The target is bifunctional 4-hydroxy-2-oxoglutarate aldolase/2-dehydro-3-deoxy-phosphogluconate aldolase, from bacteria.

Target sequence: MVHKEYIIQEILNHKIIAIARGIYGEKCIKLAQALHKGGIRLLEITFDQSNSQSLKETADTLQQLNCTLGDTMLFGAGTVISTQDVDLAANAGAQFIISPNTDESIIAETLKQGLVSIPGAMTPSEILKANRWGADFVKLFPAAQLGYDYIKSIRAPINHVKLLATGGVNSDNVGSFLKLGMAGVGVGGNLCSKVLVSEGRFDEITGAAMKYIAAVRGDK

Starting minibinder sequence: MEYSEISEEEFEKFLDEMAEAMREALKKSDSPISEEDFEEKLKEYREEMLEFFREHGGSNANRFMNDARLFARYLFGDNPPDLSDVFQKYFFKR

Folding the sequences together gives this model.
């Protein structure tokens, strides 16, 4: 669909995908609003695969986010590990689909649904397979544990694939990942803190978001 | 929130009314896009959305509304037209 190219460009422009894990409903709306105030425009809501009832809760949250903030933010589903998960997320209005693994059937279903595909990978073979299967981005996970030297080594022969660094990203290292040629980053609990959300400390989340935005822009 | 399933005929009307709302918004816009380029984008969008509708059916109201909002943002940036009245007419139960 025409809007898919728009979503890809928005990911390239904004660079930061905030990751909300285990945060649902009204609390997730407030989280998204706090992130938006801080300059974040992209939010991934993860499925909890250990609890089948929570899959509907995640989908309901995505629908609420789109109804409330869909004019100003883009929302995707994370921890998508089956084609049923893709269908559930698509029906809830997810614009991008993020997986922890490199699975051809999930990539294919995501593309068939007209959504942005972001499978996870750790190795050159996984990255190249995902790219060959049509993934729009590849989530390099877990980025901080793999380290900068590993990422440099990957990027030398594989500089044609758009990579998003996820895992251990914080406001101090986000700039380093982008300088290594990452198209963007995923940031979880360092930004979308369950503790801050549960305690209603949304102004602190806004402040954290501003630090990430400043680091991405190179501001001091 | 209760959504109606939409027929292909109703979806075509939705796309036409959405396009008209966007044409009205262009008249008020400072956008440098030519009317020719704007109409080409509307035509391409209509064709793609009808193809998608035929493959996936009319039960995806939330998805169609989200896609229309994104297309409006694509055309107008930070000042897209408000499509709420068109959405209400075609996608919500009476």
């Amino acid at each position: 669909m025409v809007h898919k190219e728009y979503i890809i460009q928005e990911i390239l422009n904004h660079k930061i995908i905030a990751i909300a894990r285990g945060i649902y409903g009204e609390k997730c709306i407030k989280l998204a609003q706090a992130l938006h105030k801080g300059g974040i425009r992209l939010l991934e809501i993860t499925f909890d695969q250990s609890n089948s009832q929570s899959l509907k809760e995640t989908a309901d949250t995505l629908q609420q986010l789109n109804c409330t903030l869909g004019d100003t933010m883009l929302f995707g589903a994370g921890t998508v590990i089956s084609t049923q998960d893709v269908d559930l997320a698509a029906n809830a209005g997810a614009q991008f689909i993020i997986s922890p693994n490199t699975d051809e059937s999930i990539i294919a279903e995501t593309l068939k649904q007209g959504l942005v595909s972001i499978p996870g990978a750790m190795t050159p073979s996984e990255i190249l397979k995902a790219n060959r299967w049509g993934a729009d981005f590849v989530k390099l996970f877990p980025a901080a544990q793999l380290g900068y030297d590993y990422i440099k080594s990957i990027r030398a022969p594989i500089n044609h694939v758009k990579l998003l660094a996820t895992g251990g990203v914080n406001s101090d290292n986000v700039g380093s990942f982008l300088k290594l040629g990452m198209a963007g980053v995923g940031v979880g609990g360092n930004l979308c803190s369950k503790v801050l959300v549960s305690e209603g400390r949304f102004d602190e989340i806004t402040g954290a978001a501003m630090k990430y935005i400043a680091a991405v822009r190179g501001d001091k | 929130m209760e959504y109606s399933e939409i027929s292909e005929e109703e979806f075509e009307k939705f796309l036409d009314e959405m396009a008209e709302a966007m044409r009205e918004a262009l008249k008020k816009s400072d956008s440098p896009i030519s009317e020719e380029d704007f109409e080409e984008k509307l035509k391409e969008y209509r064709e793609e959305m009808l193809e998608f509708f035929r493959e996936h059916g009319g039960s995806n109201a939330n998805r169609f509304m989200n896609d229309a909002r994104l297309f409006a943002r694509y055309l107008f940036g930070d000042n897209p037209p408000d499509l709420s009245d068109v959405f209400q007419k075609y996608f919500f139960k009476r």

Every structure and effect reported here comes from a computer prediction rather than a measurement.

## Step 1: R63→F

The binder's R63 packs against the target's A90 and Q113 and hydrogen-bonds to Q113. If R63→F were the only difference from the starting design, would predicted binding remain the same?

No, it would decrease, so the mutation is dropped. The variant cannot be placed confidently on the target. Phenylalanine cannot make arginine's hydrogen bonds, which may matter in this design.

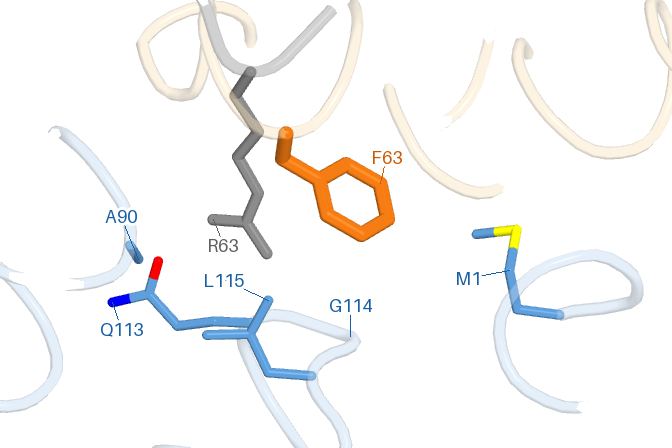
R63→F near target M1, A90 and Q113, with the old side chain gray, the new one orange and target residues blue. Each close-up shows one of several predicted models, with close polar atoms joined by dashes; the text follows the consensus of the predictions, so the two can differ.

## Step 2: E48→Q

Binder E48 rests on target M1 and V2 and hydrogen-bonds to the V2 backbone. Does E48→Q improve predicted binding?

No, it's roughly neutral and is not kept. The modelled pose is uncertain, but the result suggests that the negative charge is dispensable.

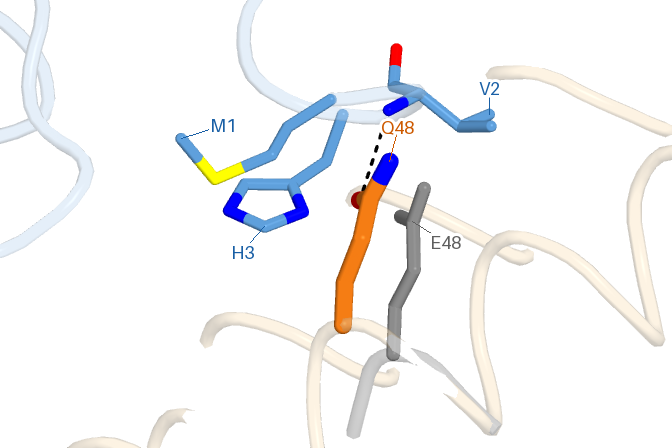
E48→Q beside target M1, V2 and H3.

## Step 3: E55→Q and R69→F

Binder E55 only grazes target K112, while R69 forms a salt bridge with target D71. Could E55→Q with R69→F give a tighter predicted hold?

No, a looser one, and both are dropped. No reliable pose emerges. Losing the salt bridge is a plausible cause, though neither mutation is tested alone.

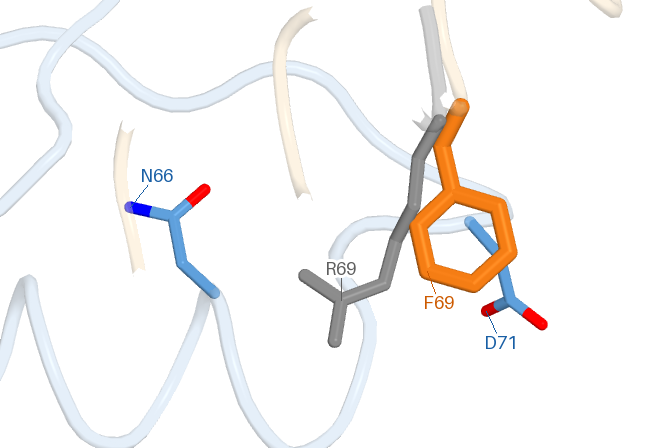
R69→F beside target N66 and D71.

## Step 4: H56→K and N62→Q

Binder H56 brushes target K112 and Q113. Binder N62 packs on target Q63 and hydrogen-bonds to the A92 backbone. With H56→K and N62→Q, would predicted binding remain the same?

Yes, about the same, so the starting design stays. The pose is too uncertain to show what either new side chain does.

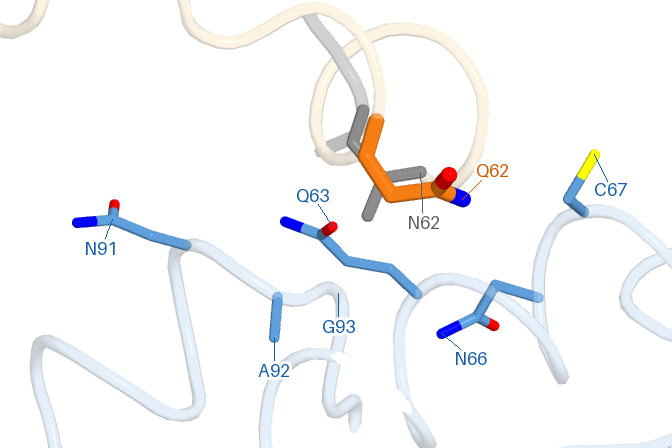
N62→Q near target Q63, N66, N91 and A92.

## Step 5: E48→K and E55→D

Binder E48 lies against target M1 and V2, and E55 at the edge of target K112. Does E48→K with E55→D improve predicted binding?

No, it's roughly neutral, and neither is kept. There is no dependable pose, but tolerance of a charge reversal again suggests that position 48 need not be acidic.

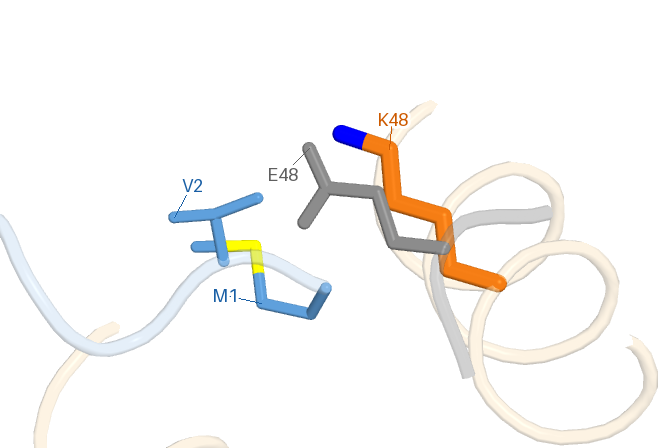
E48→K beside target M1 and V2.

## Step 6: E48→D and N60→D

Binder E48 reaches the target's V2 backbone, while N60, in a loop, has only slight contact with target N91. Could E48→D with N60→D tighten the predicted hold?

No, it loosens, and both are discarded. The pose is unresolved. Aspartate may be too short at 48, where the longer glutamine and lysine are tolerated, but the new charge at 60 could equally be responsible.

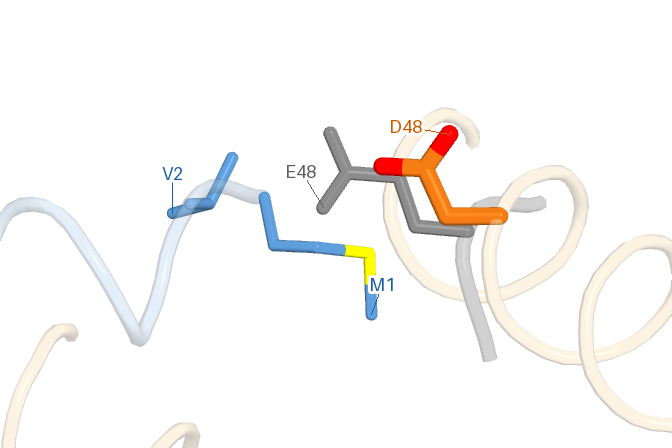
E48→D beside target M1 and V2.

## Step 7: Y3→R and N66→D

Binder Y3 packs on and hydrogen-bonds to target Q63. The binder's N66 lies against the target's own N66 and hydrogen-bonds to the G93 backbone. With Y3→R and N66→D, would predicted binding remain the same?

No, it would decrease, so both are dropped. Without a trustworthy pose, the cause is unclear. Removing the aromatic ring or placing a charge against uncharged partners could each be costly.

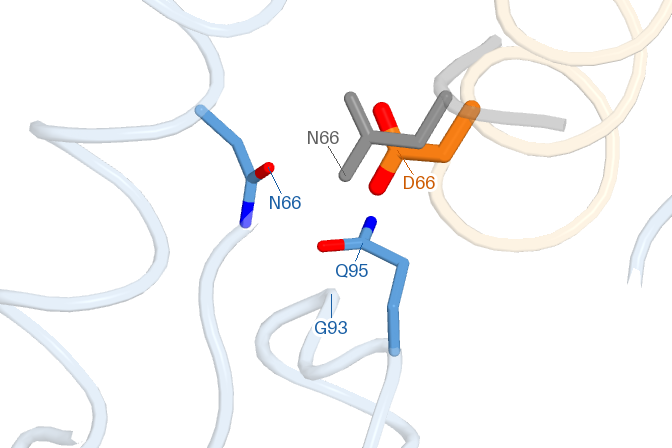
N66→D near target N66, G93 and Q95.

## Step 8: Y74→K and D82→E

Binder Y74 packs on target V2 and Y6, while D82 has no consistent partner on the target. Does Y74→K with D82→E improve predicted binding?

No, it's roughly neutral, and the starting design stays. K74 makes no lasting contact, and E82 sits near the like-charged target D71. Elsewhere, binder N62 and N66 gain packing while E48 and D67 lose hydrogen bonds. These shifts may offset one another.

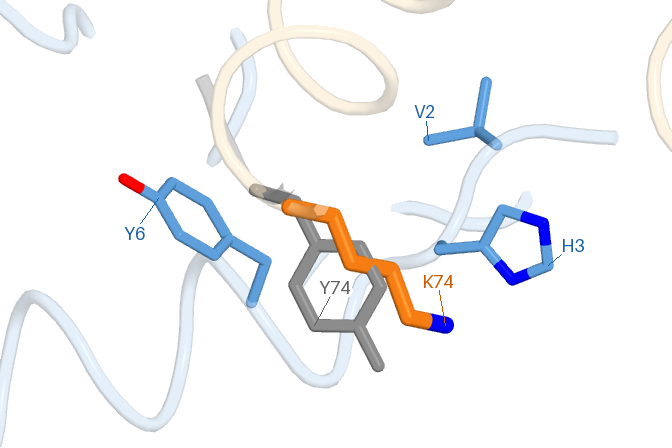
Y74→K near target V2, H3 and Y6.

## Step 9: L70→V

Binder L70, in the third helix, packs against target H3, Y6, I7, L74 and Q95. Could L70→V give a tighter predicted hold?

Yes, a tighter hold, making this the best design so far. V70 keeps all those partners except L74. The contacts alone do not explain the gain, though a smaller hydrophobic side chain may let the helix settle more comfortably.

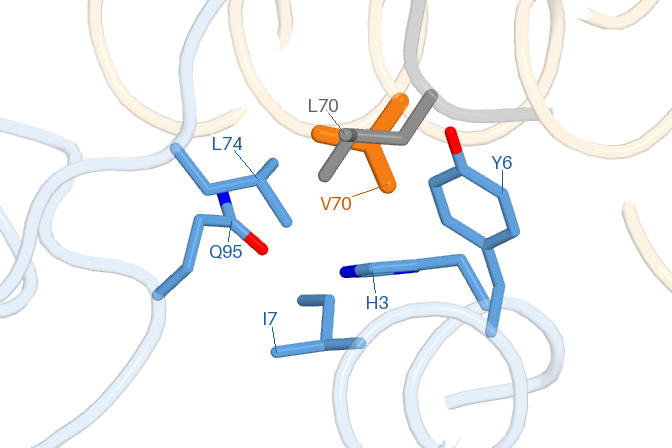
L70→V among target H3, Y6, I7, L74 and Q95.

## Step 10: N62→M

Binder N62 packs on target Q63 and now hydrogen-bonds to the backbone of N91 and A92. If N62→M were the only difference from the best design so far, would predicted binding remain the same?

Yes, about the same, so N62 stays. M62 packs on target Q63, N66 and A92, while binder R73 loses its salt bridge to target E10. The added packing may roughly repay the lost polar contacts.

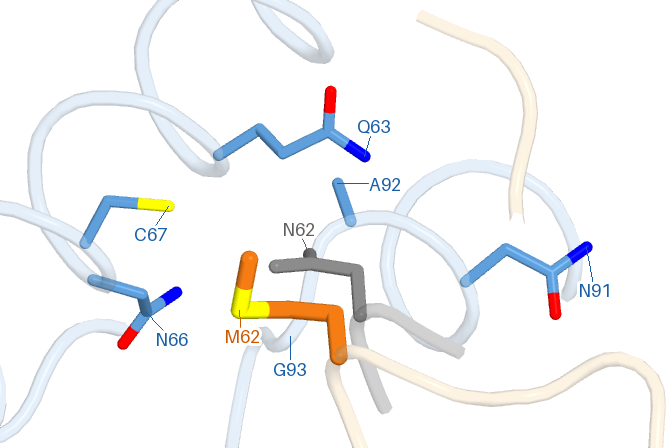
N62→M near target Q63, N66, N91 and A92.

## Step 11: E48→Q, F52→Q and N66→V

Binder E48 touches target M1 and V2, and F52 now rests on Q113. Binder N66 meets target N66 and the G93 backbone. Do E48→Q, F52→Q and N66→V together improve predicted binding?

Yes, greatly, and all three carry forward. Q48 keeps the old contacts. Q52 stays on target Q113 and adds a hydrogen bond to the K112 backbone, while V66 packs on target N66, G93 and Q95. Binder Y45 also gains packing on target V2 and H3, and E55 forms a salt bridge with K112.

Since E48→Q alone is neutral in step 2, the polar group at 52 and the compact nonpolar group at 66 are likelier contributors, but their shares cannot be separated.

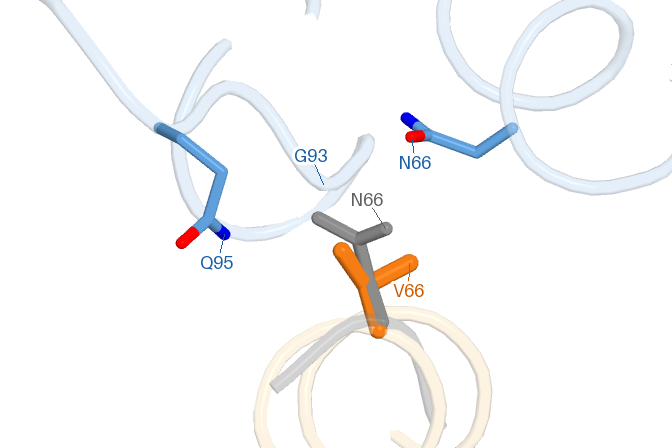
N66→V against target N66, G93 and Q95.

## Step 12: Y45→F and D67→N

Binder Y45 packs on target V2 and H3, while D67 touches H3 and hydrogen-bonds to Q95. Could Y45→F with D67→N tighten the predicted hold?

Yes, and the pair joins the best design so far. F45 packs on target M1 and V2, and N67 keeps the aspartate's contacts. Binder H56 and R63 now both engage target D87. Shedding a hydroxyl and a charge may make this patch easier to bury, though neither mutation is isolated.

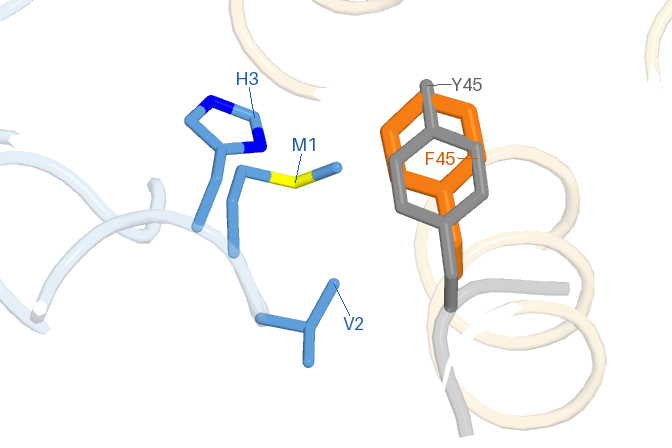
Y45→F beside target M1, V2 and H3.

## Step 13: H56→K and R63→F

Binder H56 hydrogen-bonds to target D87. Binder R63 forms a salt bridge with D87, packs on A90 and N91, and hydrogen-bonds to N91 and Q113. With H56→K and R63→F, would predicted binding remain the same?

No, it would increase, and both are kept. K56 takes over the salt bridge to D87 and the hydrogen bonds to N91 and Q113, while F63 packs on target M1 and A90.

R63→F alone lowers predicted binding in step 1. It may be acceptable here because lysine covers arginine's polar role, although the intervening mutations could also matter.

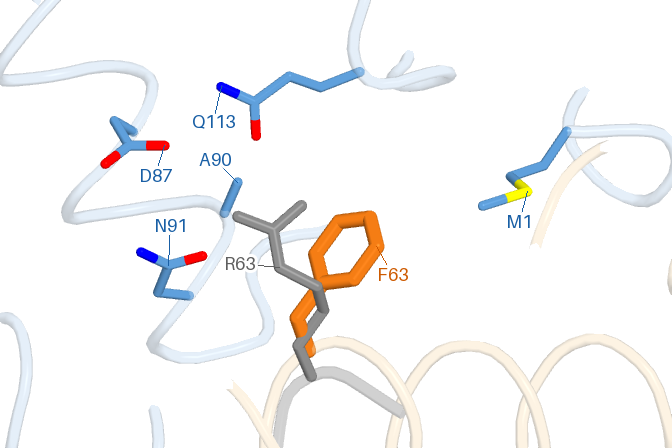
R63→F near target M1, D87, A90, N91 and Q113.

## Step 14: E44→G and Y74→F

Binder E44 packs on target V2, and Y74 on V2, H3 and Y6. Does E44→G with Y74→F improve predicted binding?

No, it's roughly neutral, and neither is adopted. F74 keeps the same partners, suggesting that the hydroxyl adds little. G44 hardly reaches target V2 and binder F45 loses contact with it, but binder K41 moves in, perhaps compensating.

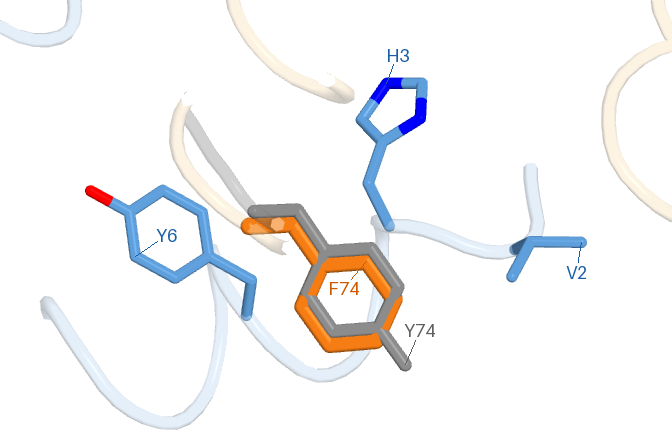
Y74→F against target V2, H3 and Y6.

## Step 15: K56→D, V66→A and R73→I

Binder K56 bonds with target D87, N91 and Q113, and V66 packs on target N66 and G93. Binder R73 lies across target Y6, D71, T72 and L74, hydrogen-bonding to Y6 and the backbone of G70 and M73. Could K56→D, V66→A and R73→I tighten the predicted hold?

No, it becomes far looser, and all three are rejected. The variant has no convincing pose. D56 would likely repel target D87, A66 offers less packing, and I73 cannot make arginine's hydrogen bonds. Any of these could contribute.

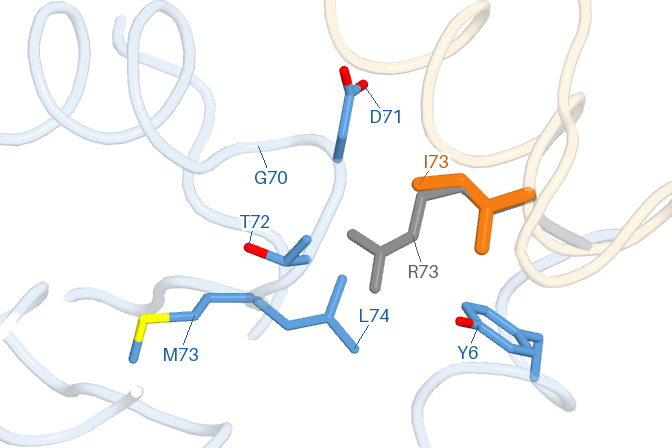
R73→I near target Y6, G70, D71, T72, M73 and L74, with the variant laid onto the earlier design's pose.

## The resulting design

The best design overall comes from step 13 and carries Y45→F, E48→Q, F52→Q, H56→K, R63→F, N66→V, D67→N and L70→V. It is predicted to bind far better than the start, with a confidently modelled interface.

Final sequence: MEYSEISEEEFEKFLDEMAEAMREALKKSDSPISEEDFEEKLKEFREQMLEQFREKGGSNANFFMVNARVFARYLFGDNPPDLSDVFQKYFFKR

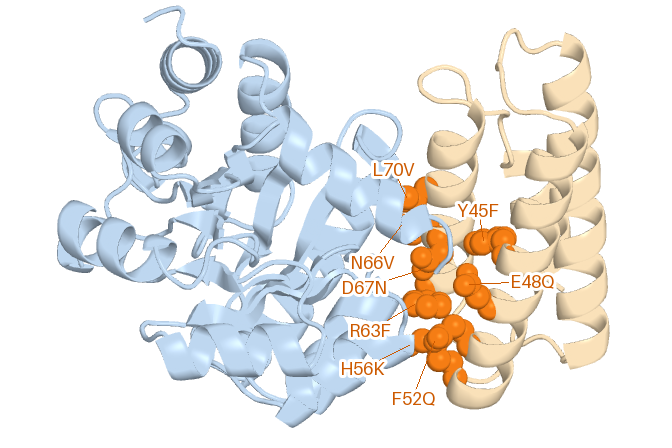
The whole final complex, with the target pale blue, the binder pale orange and side chains that differ from the start as orange spheres.

## What this target wants

The predictions favor a binder whose second and third helices cover the target's M1, V2, H3 and Y6 with largely uncharged side chains. Aromatics at binder 45, 63, 71 and 74 pack there, although 74 tolerates change, and amides suit 48 and 67. Compact valines fit at 66 and 70, with valine over leucine at 70 the only gain traced to a single mutation.

Around this patch, the favored contacts are polar. Binder Q52 and E55 meet target K112, K56 pairs with D87, and R73 reaches Y6 and the backbone at G70 and M73. Binder Y3, N60 and N62 add hydrogen bonds around target Q63, N91 and A92.

The predictions disfavor removing the arginine at 63 without a replacement for its polar contacts. They also caution against aspartate at 48, 56, 60 or 66, arginine at 3, alanine at 66, and hydrophobic replacements for R69 or R73, though each of these is tested only alongside other mutations.